# Fitting a helical minibinder to a DUF924 protein

A surface that mixes small, greasy and charged residues poses a problem of fit: a binder must cover the nonpolar parts without crowding the backbone or stranding a charge away from water. The target here, a DUF924-domain-containing protein from Pleosporineae, presents such a site on its helices, with glycines and alanines among aromatic rings and charged side chains.

Target sequence: MTQATLDGVFSHAFLDDISNFWFRHLEAEHVIIPSIEDAAPWFSQSDAYDWECFGKFGAQLELIQTMQPSVADILTAAKPSSPLHWISLIILLDQIPRNCFRGAKALVVFTLFDKLAFEVASQALELDLPKEKRVRFRLAYRFWFYMPMEHSENLEVHKKLKEAHSEMWHDHEMLLEKAVKGWDGPFAQHHAVLLKRRDSFKKFRETMEGICEDKKSLLRRFGRFPQRNSALGRPSTVEEIEWLKIR

Starting binder sequence: MDEREAKITQIALKIAQKYRDSPDITKDVEKDVKKVEKDFNDEEKEVFLEVVEIVVKAYLERRKQ

Co-folded model of the target and the binder:
């Protein structure tokens, strides 16, 4: 199998299928400011949802696993032409493998797909895509650029994640301040939605910040995510075993 | 890049995905494969059948879970 096989896996239509599937439950205002309930399909375990992910995207993930492509190979095939195309790649590599490969099968998630997702996201950040006007104030889209950093076992990456999240929150606080004053410039629609949905914004931010602090706490304590030990074939320490029992 | 090989890969994906939930995926896939591979040369058949085999095997393994 060659680069031409990878070109057959990836197309703009395929990237659109990913984002259309992933965001199908969101109305336009909820893309701008999601609630915690809007995020539930992404972060809850459901056998039916996992089966649907595998049916739609499992074949392509199996081909990627077989071919072992570089990110350069993937980008050459996919030719992403919008911030949402990059988000589709990140979701395909970072999230959908978690739905498709659970338990003992999660080895490929942690050893292949997370590395590909982190590199794709890193390139998107270097291109400043999260601040591109089509996604900057669409919170349900923008935060996916940062998700591969959340999955890193490197504490320095989580410090960069905190900085990126802080910039995202600051952007929205500045947008809210302008909307309260009756501002009529660019992003007027986003101003109105943020004002209307500011309680949802606050709860979403607090929940995401709490999750990120919990992950940093695990890395400070154990230097790694103990819940991955079984899939990776790495022995747990006594302290990790105790944590796994009561988590 | 070889546009023809990319299209052959897409055709293989579509055939395998069409029958993901079929009670006899191997039989149903083989039927469509035989119709389509008539138009392929030997190199194209090799790529096509390799993709079909990988995907069908993945679907069969998933059913065991």
């Amino acid at each position: 199998m060659t680069q031409a096989t990878l070109d057959g896996v990836f197309s703009h239509a395929f990237l659109d299928d990913i984002s259309n599937f992933w965001f199908r439950h969101l109305e336009a205002e909820h893309v701008i400011i999601p609630s915690i309930e809007d995020a539930a399909p992404w972060f809850s375990q459901s056998d039916a949802y996992d089966w649907e992910c595998f049916g739609k995207f499992g074949a392509q993930l199996e081909l990627i696993q077989t071919m072992q492509p570089s990110v350069a190979d993937i980008l050459t095939a996919a030719k992403p032409s919008s911030p949402l195309h990059w988000i589709s790649l990140i979701i395909l590599l970072d999230q959908i493998p978690r739905n498709c490969f659970r338990g003992a099968k999660a080895l490929v998630v942690f050893t292949l797909f997370d590395k590909l997702a982190f590199e794709v996201a890193s390139q998107a950040l270097e291109l400043d895509l999260p601040k591109e006007k089509r996604v900057r104030f669409r919170l349900a889209y923008r935060f996916w650029f940062y998700m591969p950093m959340e999955h890193s076992e490197n504490l320095e990456v989580h410090k960069k994640l905190k900085e990126a999240h802080s910039e995202m929150w600051h952007d929205h606080e500045m947008l809210l301040e302008k909307a309260v004053k009756g501002w009529d410039g660019p992003f007027a629609q986003h101003h109105a939605v943020l004002l209307k949905r500011r309680d949802s914004f606050k709860k979403f931010r607090e929940t995401m910040e709490g999750i990120c602090e919990d992950k940093k706490s695990l890395l400070r304590r154990f230097g790694r995510f103990p819940q991955r030990n079984s899939a990776l074939g790495r022995p747990s320490t006594v302290e990790e075993i105790e944590w796994l029992k009561i988590r | 890049m070889d546009e023809r090989e990319a299209k052959i890969t897409q055709i293989a994906l579509k055939i395998a995905q069409k029958y993901r939930d079929s009670p006899d995926i191997t039989k149903d896939v083989e039927k469509d494969v035989k119709k389509v591979e008539k138009d392929f040369n030997d190199e194209e058949k090799e790529v096509f059948l390799e993709v079909v085999e990988i995907v069908v095997k993945a679907y069969l393994e998933r059913r065991k879970q």

The 65-residue binder began with helix 1 along the target's Ala4 to Gly8, and helix 3 against its Phe54, Ala59, Glu62 and Leu63. Each variant was compared with its parent, the best design up to that point. All structures and outcomes were computed, and none was measured in an experiment.

## 1. Ala6Phe and Glu50Val

As a result of Ala6Phe and Glu50Val, predicted affinity fell sharply. On helix 1, alanine had rested against the target's Asp7, and the ring reached Gly8 as well. On helix 3, valine all but lost the glutamate's contact with target Met1. An aspartate and a glycine may offer a large ring little to bury itself in, though either mutation could have been responsible.

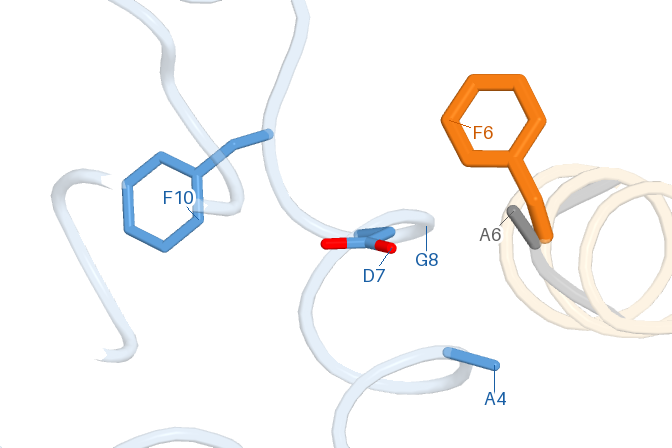
Ala6Phe near target Ala4, Asp7, Gly8 and Phe10, with the old side chain gray, the new one orange and target residues blue. Throughout, dashed lines are the polar contacts of just the one model drawn; the description keeps to bonds found in a majority of the models.

## 2. Ala6Lys and Arg20Glu

Introduced into the binder, Ala6Lys and Arg20Glu gave a lower predicted affinity. Lysine lay against target Asp7 and Gly8 without forming a salt bridge. In the binder's loop, Arg20 had covered target Trp51 and Gly55 and donated a hydrogen bond to the Trp51 backbone; glutamate kept only Gly55. The binder's Arg62 switched its backbone bond from target Cys100 to Trp51. Reduced cover over the tryptophan may have contributed.

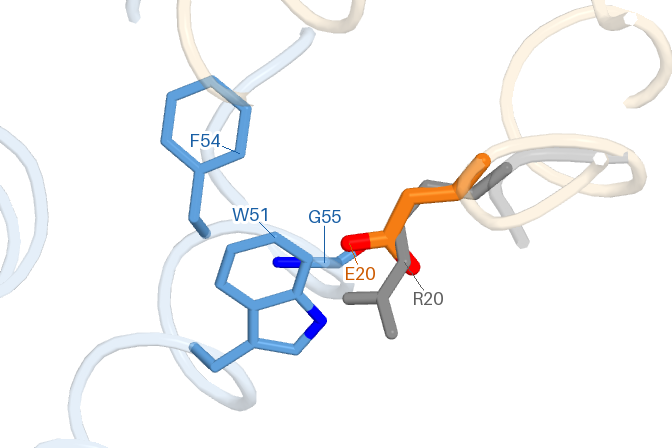
Arg20Glu beside target Trp51, Phe54 and Gly55.

## 3. Val47Ile and Tyr59Leu

Introduced into the parent, Val47Ile and Tyr59Leu produced a large loss in modelled binding. Both lie on helix 3. Isoleucine gave up valine's faint touch on target Thr5, while leucine still met target Phe54, but without an aromatic face. New contacts formed elsewhere, yet the binder's Arg20 stopped packing on target Trp51, Glu50 left Met1, and Arg62 lost its bond to Cys100. This suggested a less favorable seating of the binder.

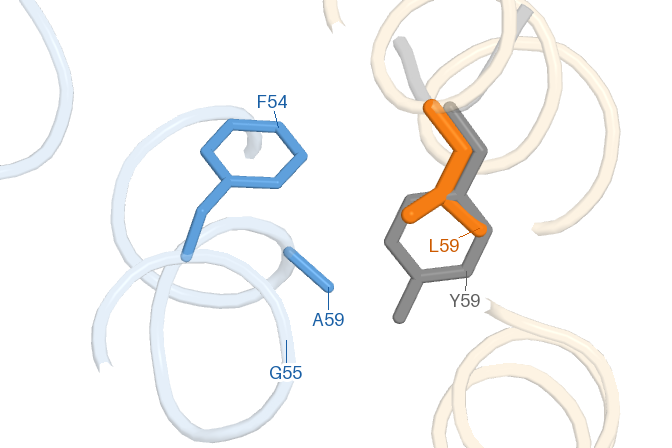
Tyr59Leu with target Phe54, Gly55 and Ala59.

## 4. Asp21Glu and Val55Ile

The Asp21Glu and Val55Ile variant looked like a better binder than the parent in the predictions. Loop residue 21 still only grazed target Trp51, and residue 55, on helix 3, still rested on target Ala59. The binder's Leu13 gained target Gln60, although Arg20 lost its hydrogen bond and Glu50 loosened from Met1. Isoleucine's extra carbon may have filled space over the small alanine, but its effect was not isolated. Both mutations were carried forward.

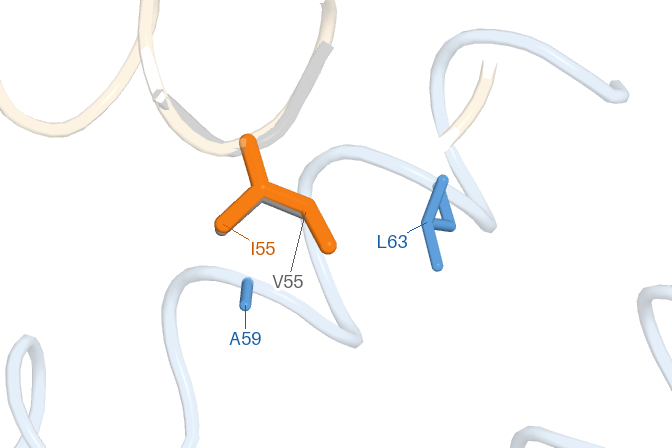
Val55Ile with target Ala59 and Leu63.

## 5. Ala58Phe and Tyr59Met

The binder with Ala58Phe and Tyr59Met was a much weaker predicted hit than the parent. These neighbors on helix 3 had lain against target Glu62 and Phe54, respectively. The variant could not be placed reliably, so its contacts were unknown. A ring may have been too large for the alanine's space, and flexible methionine may have been a poor substitute for tyrosine.

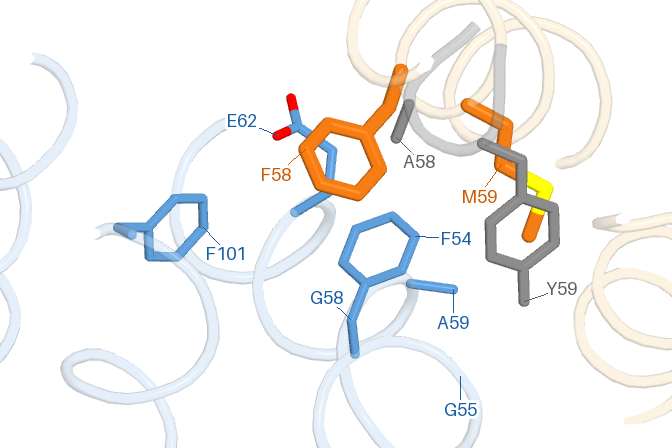
Ala58Phe and Tyr59Met near target Phe54, Ala59, Glu62 and Phe101.

## 6. Met1Tyr and Glu5Ile

With Met1Tyr and Glu5Ile, predicted affinity held about level. The binder's first residue had no lasting contact in either form. On helix 1, isoleucine packed on target Ala4 as glutamate had, and the binder's Asp2 joined it there. This end of the interface seemed tolerant of losing a charge. The parent was retained.

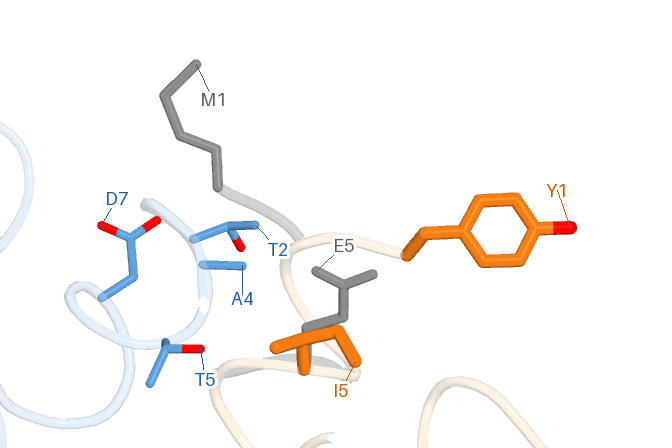
Glu5Ile and Met1Tyr near target Thr2, Ala4, Thr5 and Asp7.

## 7. Ala6Glu and Val51Trp

Ala6Glu and Val51Trp gave a severely compromised predicted affinity. Alanine had touched target Asp7, and Val51, on helix 3, had packed on target Leu63. No dependable binding arrangement emerged for the variant. Glutamate could have been repelled by the aspartate, and tryptophan could have overfilled a space suited to valine.

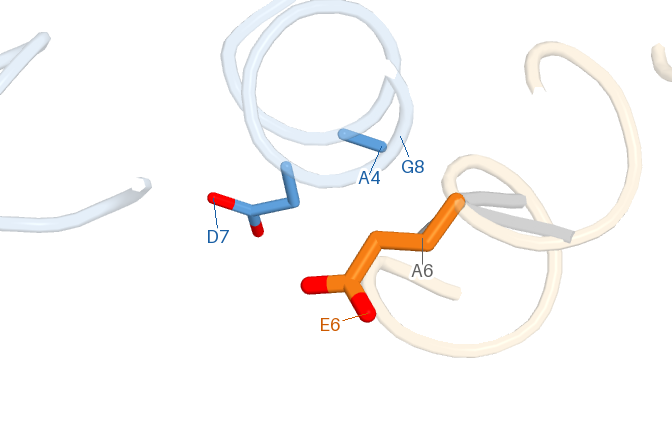
Ala6Glu laid onto the parent's pose, beside target Ala4, Asp7 and Gly8.

## 8. Ala6Leu and Glu50Met

In the parent, Ala6Leu and Glu50Met produced a loss in computed binding. Methionine packed on target Met1, which glutamate had only brushed. However, leucine failed to keep alanine's contact with target Asp7, and the binder's Glu5 came away from target Ala4. A larger residue 6 may have unsettled the start of helix 1.

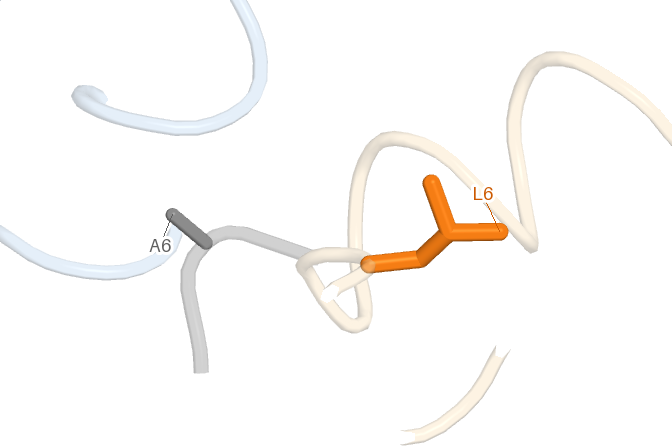
Ala6Leu, with the old binder laid onto the new pose and no target residue near enough to draw.

## 9. Leu13Tyr and Ile55Ser

The Leu13Tyr and Ile55Ser variant looked like a far worse binder in the model. Leu13, on helix 1, had nestled among target Ala59, Gln60 and Leu63, with Ile55 also covering Ala59. The variant's position on the target was uncertain. Tyrosine added bulk, while serine removed hydrocarbon and brought in a hydroxyl; either could have spoiled this nonpolar cluster.

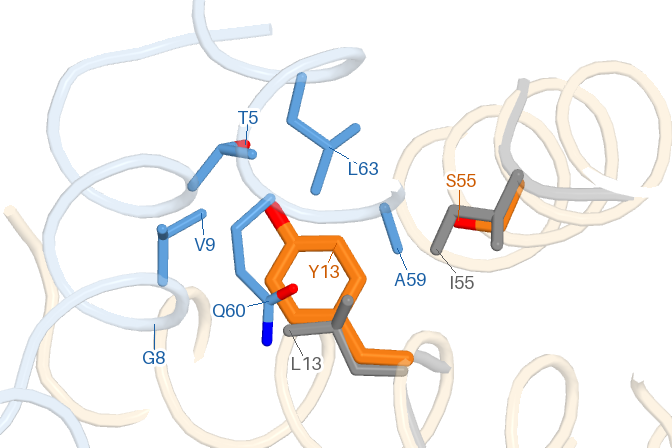
Leu13Tyr and Ile55Ser laid onto the parent's pose, near target Ala59, Gln60 and Leu63.

## 10. Gln17Met and Tyr59Phe

Carrying Gln17Met and Tyr59Phe, the binder was a weaker predicted hit. On helix 1, methionine turned glutamine's glancing contacts into packing on target Lys56 and Ala59. Phenylalanine stayed on target Phe54. The binder's Arg20 gained a bond to the target's Gly55 backbone, while Arg62 lost its bond to Cys100. Both mutations removed polar groups, but the contacts did not clearly explain the loss.

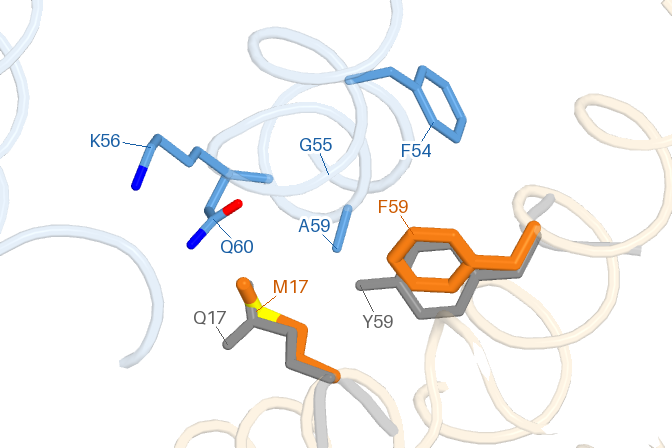
Gln17Met and Tyr59Phe with target Phe54, Lys56, Ala59 and Gln60.

## 11. Ile54Val and Ala58Val

Following Ile54Val and Ala58Val on helix 3, predicted affinity dropped steeply. Isoleucine had spanned target Met1, Leu63 and Thr66, whereas valine reached only Leu63. Val58 added target Phe54 to the alanine's contact with Glu62, and the binder's Gln17 bonded to target Gln60. Shortening one side chain while thickening another a turn away may have disturbed the helix's fit.

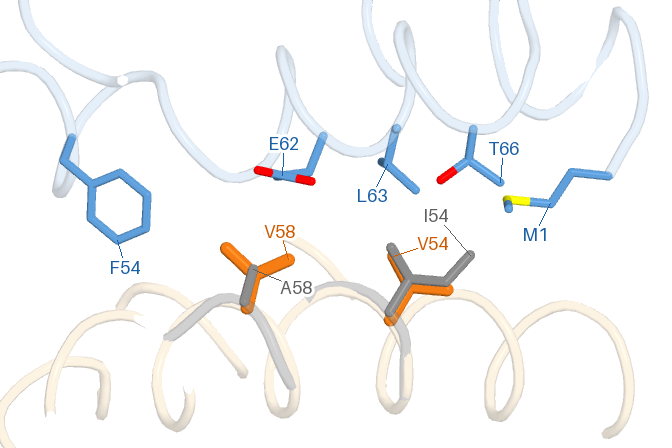
Ile54Val and Ala58Val with target Met1, Phe54, Glu62, Leu63 and Thr66.

## 12. Arg20Ser and Glu50Trp

Introducing Arg20Ser and Glu50Trp left predicted affinity greatly reduced. Serine lost arginine's hold on target Gly55. Tryptophan packed on target Met1 and Thr66, but the binder's Ile54 no longer reached Met1; Gln17 again bonded to target Gln60. The ring may merely have displaced an existing contact while the shortened loop residue left surface uncovered.

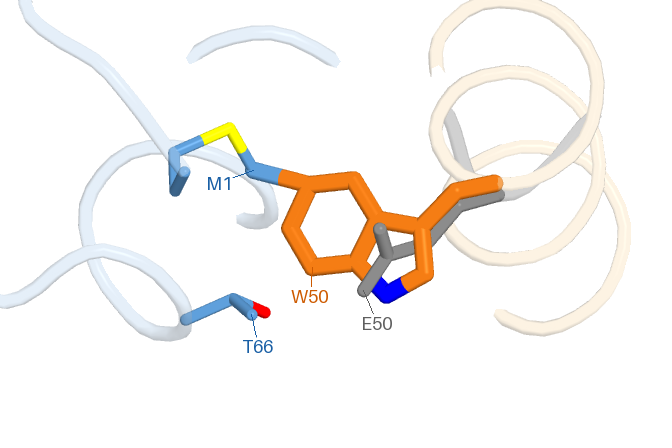
Glu50Trp beside target Met1 and Thr66.

## 13. Ala6Phe and Gln10Ser

Placed in the parent, Ala6Phe and Gln10Ser produced a large loss in expected binding. The ring again met target Asp7 and Gly8, while serine, a turn along helix 1, scarcely reached the Gly8 that glutamine had covered. Every replacement of Ala6 had accompanied a loss, suggesting a preference for a small residue, although none was tested alone.

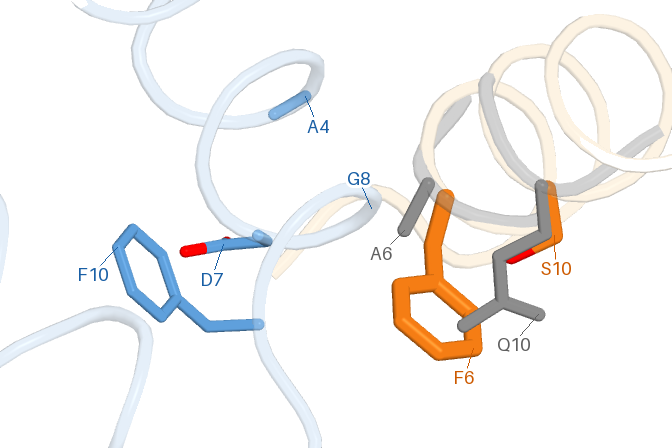
Ala6Phe and Gln10Ser with target Ala4, Asp7, Gly8 and Phe10.

## 14. Glu5Ile and Arg20Phe

The Glu5Ile and Arg20Phe variant looked like a stronger binder than the parent by computation. Isoleucine kept target Ala4, again joined by the binder's Asp2. Where arginine had packed only on target Gly55, phenylalanine also covered Trp51 and Phe54. The binder's Gln17 formed hydrogen bonds to target Gln60 and the Lys56 backbone.

Glycine leaves room for a flat ring to approach its aromatic neighbors. Since Glu5Ile had made little difference alongside Met1Tyr, Phe20 was the likelier source of the gain, though it was not tested alone. Both mutations were carried forward.

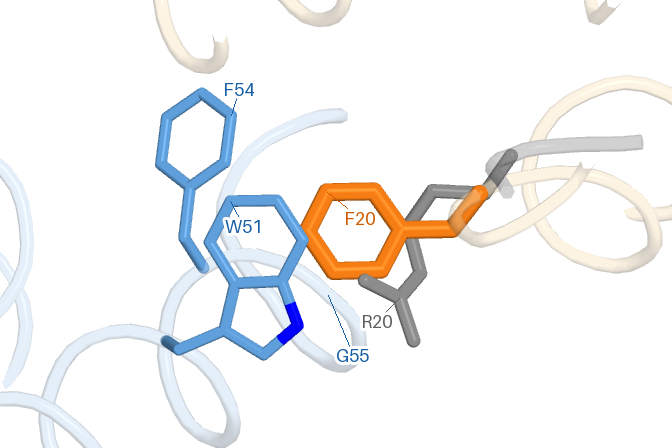
Arg20Phe with target Trp51, Phe54 and Gly55.

## 15. Thr26Glu and Arg62Tyr

The binder with Thr26Glu and Arg62Tyr was a predicted hit comparable to the parent. Residue 26, on helix 2, stayed clear of the target. On helix 3, tyrosine covered target Trp51 and Phe54 as arginine had, and the binder's Glu21 and Arg63 also packed on Trp51. Guanidinium and phenol groups are both flat, which may have made them interchangeable here. The parent was retained.

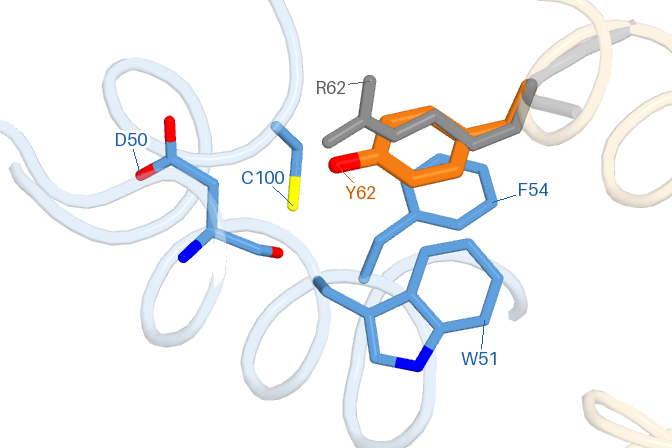
Arg62Tyr near target Asp50, Trp51, Phe54 and Cys100.

## 16. Ile54Val and Ala58Val

As a result of Ile54Val and Ala58Val, now in the Phe20 parent, predicted affinity again fell sharply. This time Val54 kept target Met1 and lost Leu63. Val58 met target Phe54 and Glu62, and the binder's Leu13 gained target Val9. In both parents, valine seemed too short to bridge Met1 and Leu63, though crowding at position 58 remained possible.

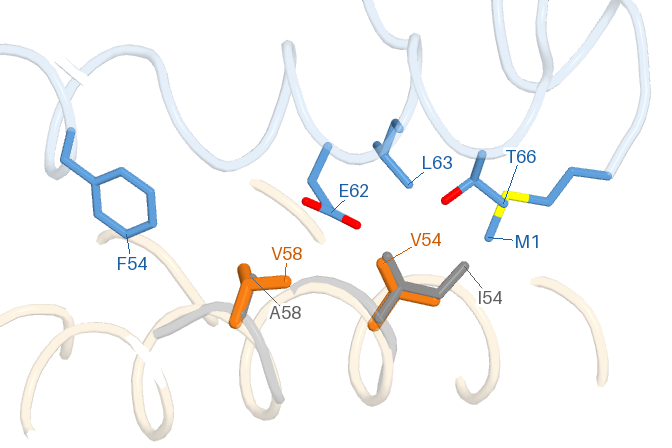
Ile54Val and Ala58Val among target Met1, Phe54, Glu62, Leu63 and Thr66.

## What the target wants

The best design was variant 14, carrying Glu5Ile, Arg20Phe, Asp21Glu and Val55Ile. It was predicted to bind far better than the start, with a confidently modelled interface.

Final binder sequence: MDERIAKITQIALKIAQKYFESPDITKDVEKDVKKVEKDFNDEEKEVFLEVVEIIVKAYLERRKQ

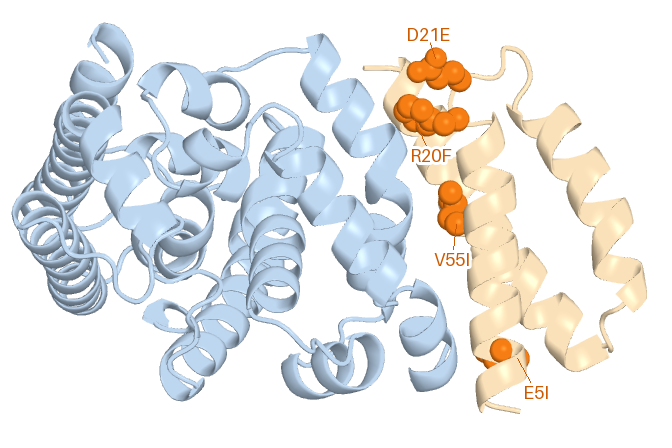
The whole final complex, with the target pale blue, the binder pale orange and side chains that differ from the start as orange spheres.

The predictions favored an aliphatic center, with the binder's Leu13, Val51, Ile54 and Ile55 over target Ala59 and Leu63. Beside it, they favored flat groups against the target's Trp51, Phe54 and Gly55 patch: phenylalanine at binder position 20, tyrosine at 59, and arginine or tyrosine at 62. Polar contacts completed the final model, with binder Gln17 bonded to target Lys56 and Gln60, Glu21 to Trp51, and Glu61 in a salt bridge with Lys105.

Because mutations came in pairs, the cautions for individual positions were inferences. The predictions favored keeping alanine at binder positions 6 and 58, and disfavored shortening residues 10, 20, 54 or 55, placing large rings at 13 or 51, and replacing Tyr59. Nonpolar replacements of Glu50 also appeared only in poorer variants. Overall, the models favored a ring where the target offered an aromatic patch, and closely sized side chains elsewhere.